Q: How does a small helical binder engage a surface where arginines and lysines sit among exposed hydrophobic side chains? The target is ribosomal protein uL18 from Clostridium beijerinckii.

Target: MFKKVDKKASREKRHLRVRKKVFGTAERPRLSVFKSEKNIYAQVIDDINGVTLVAASSLEKDFAAKGGNKEGAKLVGELVAKKAIEKGIDVVVFDRGGYIYHGRIQELAQAAREAGLKF

Starting 70-residue minibinder: SKEEDLEDIEMTIMMYEGTIENIKKAIQKFKEEGDSPKNRRKIRKLKKFLREVQKDLREDIREYRRVKAQ

A: It has to accommodate both chemistries, here with two helices. All structures and outcomes are computed predictions, with no binding measured. Each step is compared with the incumbent, the best design so far.

Q: Which way does binding move with I9->E + E21->Y + D56->V?

A: Probably downward, by prediction, so the incumbent stays. In the first helix, E9 adds a salt bridge to target R14, while Y21 trades one with target R28 for packing. In the second, V56 gives up the bridge to target K21 and rests against R17. Losing two charge pairs may outweigh the gains.

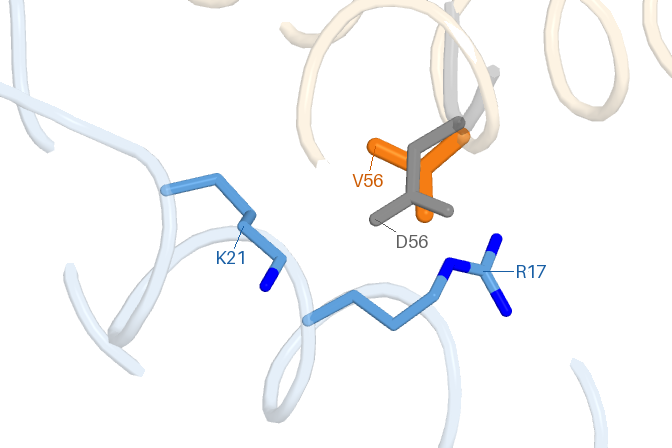
D56->V near target R17 and K21, with the old side chain gray, the new one orange and target residues blue. Each close-up shows one of several predicted models, with close polar atoms joined by dashes; some don't hold up in repeat predictions, and the text doesn't count them.

Q: Where does D5->E + T19->S + K38->R stand relative to the incumbent?

A: About level in predicted binding, and it is not kept. E5 pairs with target R11 and R14 instead of K7 and R11. S19 retains the hydrogen bonds to the target backbone at K21 and F23 but loses threonine's packing. Binder position 38 makes no lasting contact either way.

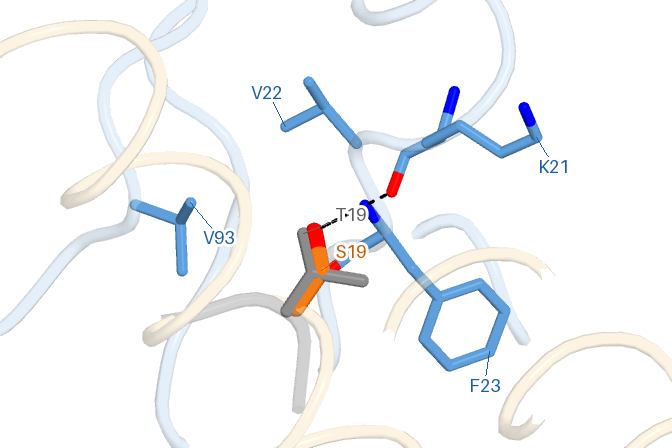
T19->S beside target K21, V22 and F23.

Q: Does E7->L make the binder less effective?

A: No, it is predicted to bind about equally well, and the incumbent stays. Leucine loses the hydrogen bond to target Q106 and only grazes the surface, suggesting that this bond contributes little.

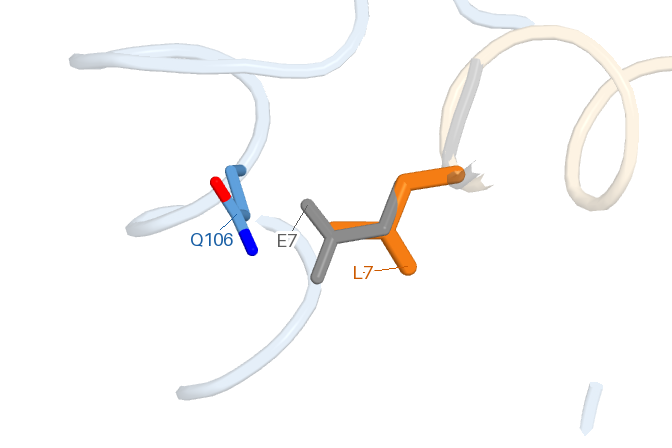
E7->L beside target Q106.

Q: What does D8->M do to binding?

A: It greatly weakens predicted binding and is dropped. From the first helix, D8 forms salt bridges with target R14 and R96, and hydrogen bonds with H15 and the backbone of Y101. Methionine cannot supply that polar network, and the variant has no reliable modelled placement.

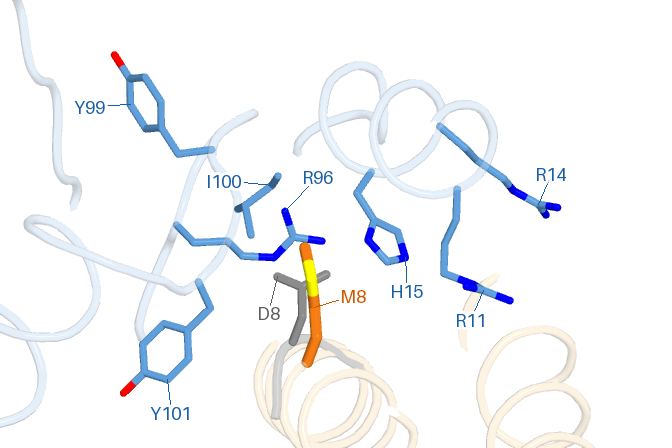
D8->M amid target R14, H15, R96 and Y101.

Q: Which way does binding move with D8->I?

A: Sharply downward in the prediction, so D8 stays. Again the binder cannot be placed with confidence. Flexible and branched hydrophobic side chains both fail here, which points to a need for the carboxylate.

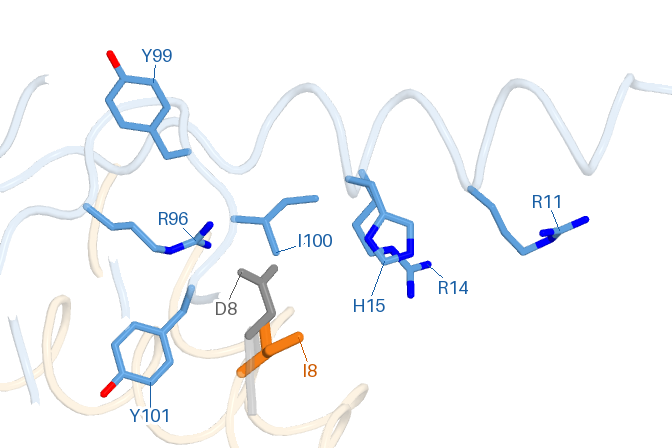
D8->I amid target R14, H15, R96 and Y101.

Q: Where does I9->P stand against the incumbent?

A: Behind it in predicted binding, and it is discarded. I9 lies against target R14, whereas proline holds no contact. The binder shifts, and its D8 loses the bridge to target R14. Proline lacks a backbone amide hydrogen and may distort the first helix.

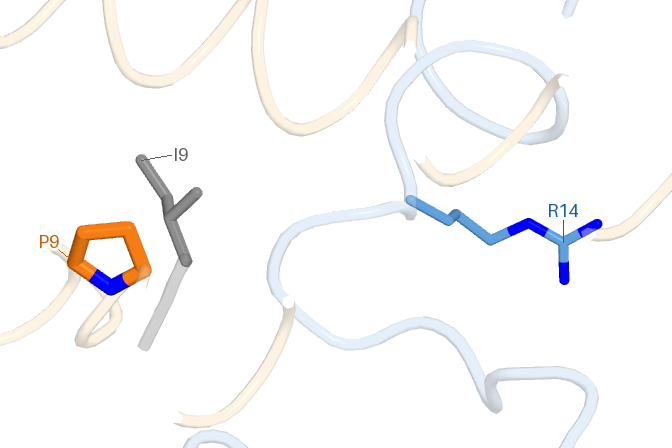
I9->P beside target R14.

Q: Does M15->E + F49->L + E59->I make the binder less effective?

A: No, it is predicted to bind better and becomes the incumbent. M15 lies against target V18, V22, D95 and R96; E15 instead contacts F94 and forms a salt bridge with R96. In the second helix, L49 preserves the packing with target K21 and F23, while I59 gives up a bridge to target R17. The new charge pair is a plausible cause, but no change is tested alone.

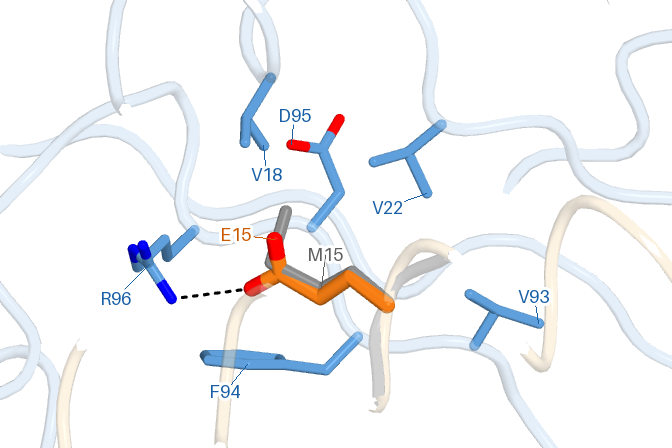
M15->E near target V18, V22, F94 and R96.

Q: What does E7->A + D60->A do to binding?

A: It strengthens predicted binding, and both changes carry forward. A7 loses the hydrogen bond to target Q106, and A60 loses contact with target R14 and the bridge to R17. Those losses do not explain the gain. The binder may settle better, since its E15 gains a hydrogen bond to the backbone of target R96 and its D8 now nestles against target Y101.

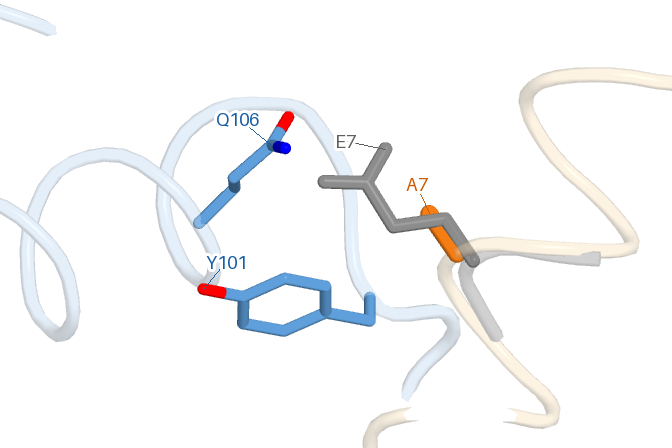
E7->A near target Y101 and Q106.

Q: Which way does binding move with M11->F + T12->D?

A: Far downward, as modelled, so neither is kept. F11 retains methionine's contacts with target F94 and Y101 and adds F119. D12 exchanges threonine's packing against target R14 and V18 for bridges to K20 and R96. The binder shifts, and D8 loses its bonds to target R14 and H15, which may cost more than the new bridges return.

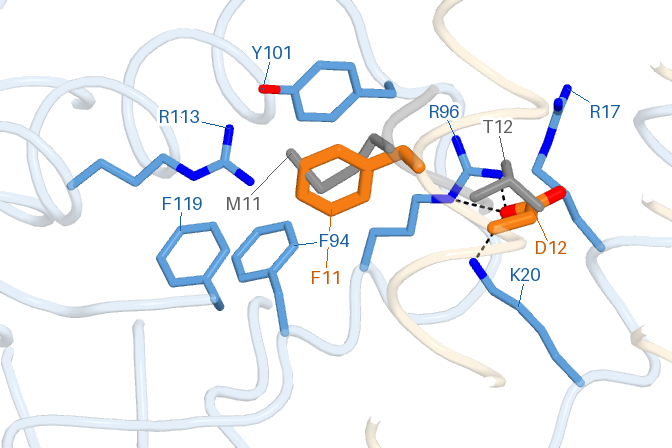
M11->F + T12->D with target K20, F94, R96, Y101 and F119.

Q: Where does T19->S alone stand against the incumbent?

A: Slightly ahead in predicted binding, making it the new incumbent. Serine keeps the hydrogen bond to the backbone of target F23 and adds one to that of K21. It no longer leans on target F23, but binder N22 and I23 now do, perhaps because a smaller neighbour lets them approach. The earlier step containing S19 comes out level, so the benefit seems to depend on context.

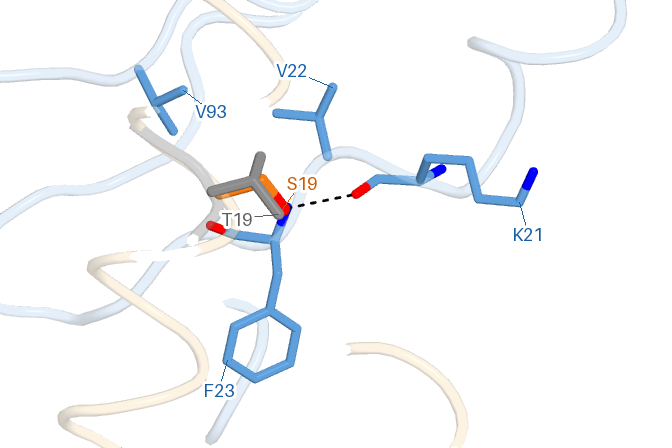
T19->S with target K21, V22, F23 and V93.

Q: Does S1->Y + E15->Q + G18->F make the binder less effective?

A: Yes, far less effective by prediction, and it is set aside. Y1, at the chain's start, only brushes target R11. Q15 still hydrogen bonds to target R96 but loses the salt bridge. F18 presses against target R28, V93 and F119, where glycine hardly makes contact. Lost charge or added bulk could be responsible.

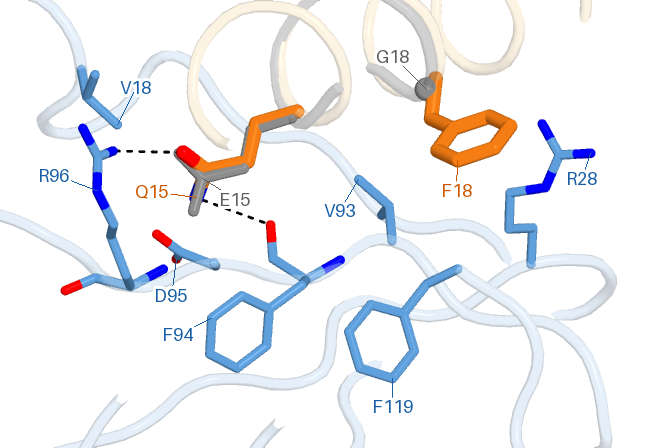
E15->Q + G18->F near target R28, V93, F94, R96 and F119.

Q: What does T12->W + L46->F + Q70->E do to binding?

A: It greatly weakens modelled binding, so the incumbent stays. W12 covers target R14 and V18 but loses threonine's hydrogen bond to R96. F46 reaches target I48 as well as F23, and the terminal E70 gains a bridge to target K7. Tryptophan may crowd the polar network, though its effect is not isolated.

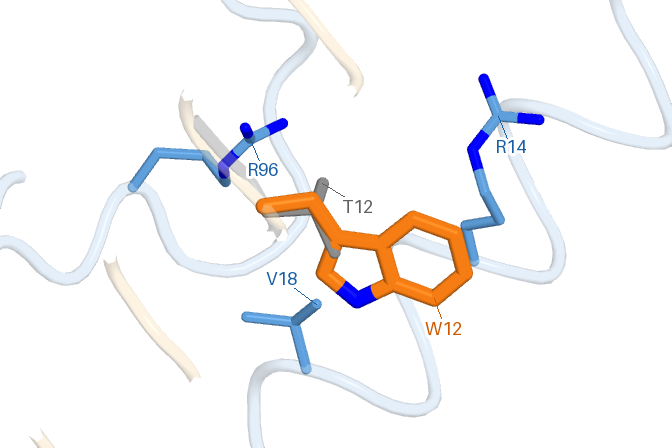
T12->W among target R14, V18 and R96.

Q: Which way does binding move with I9->Y + L46->V + I59->D?

A: Slightly downward in the prediction, and none is retained. Y9 moves its packing from target R14 to K13, V46 still meets target F23, and D59 gains a bridge to target R14. Binder D8 loses its bonds to target R14 and H15, a loss that new salt bridges may partly offset.

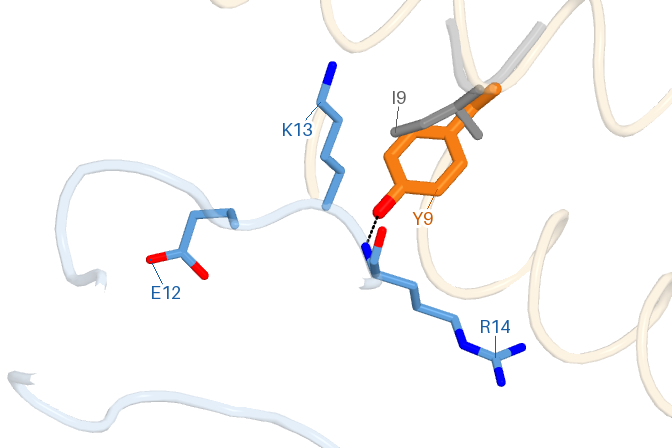
I9->Y beside target E12, K13 and R14.

Q: Where does E15->Y + N22->T stand against the incumbent?

A: Far behind in predicted binding, and it is rejected. Tyrosine removes the charge paired with target R96. Threonine removes the asparagine that hydrogen bonds to the target backbone at F23 and R28. Either could matter, but the placement is too uncertain to reveal new contacts.

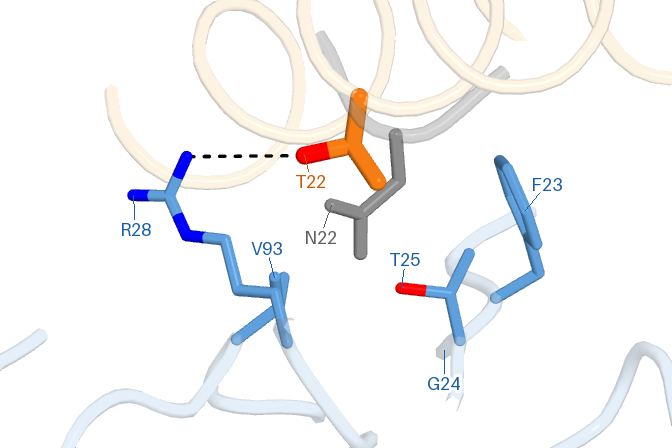
N22->T near target F23, T25 and R28.

Q: Which design is best overall?

A: The one carrying E7->A + M15->E + T19->S + F49->L + E59->I + D60->A. It is predicted to bind far better than the start, with a confidently modelled interface.

Its sequence: SKEEDLADIEMTIMEYEGSIENIKKAIQKFKEEGDSPKNRRKIRKLKKLLREVQKDLRIAIREYRRVKAQ

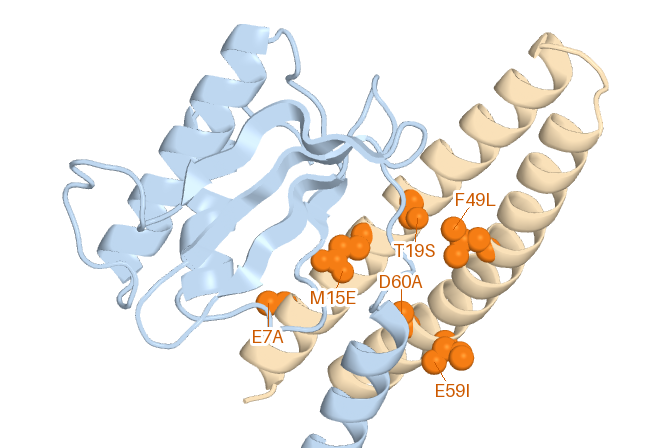
The final complex, with the target pale blue, the binder pale orange and side chains that differ from the start as orange spheres.

Q: What does this target want from a binder?

A: The predictions favor precisely placed carboxylates on the first helix: above all D8 between target R14 and R96, and probably E15 against target R96. Acidity is not needed everywhere, since binder positions 7, 59 and 60 do without it.

They also favor compact polar side chains: T12 beside target R96, and S19 and N22 bonding to the backbone of the target loop around F23. For hydrophobic packing, binder M11 meets target F94 and Y101, binder I9 meets target R14, and binder I23, L46 and L49 gather around target F23.

They disfavor hydrophobic replacements at binder position 8 and proline at 9. With less certainty, because the changes come in groups, they also disfavor bulky aromatics at 12, 15 or 18, and new contacts that come at the expense of D8's network.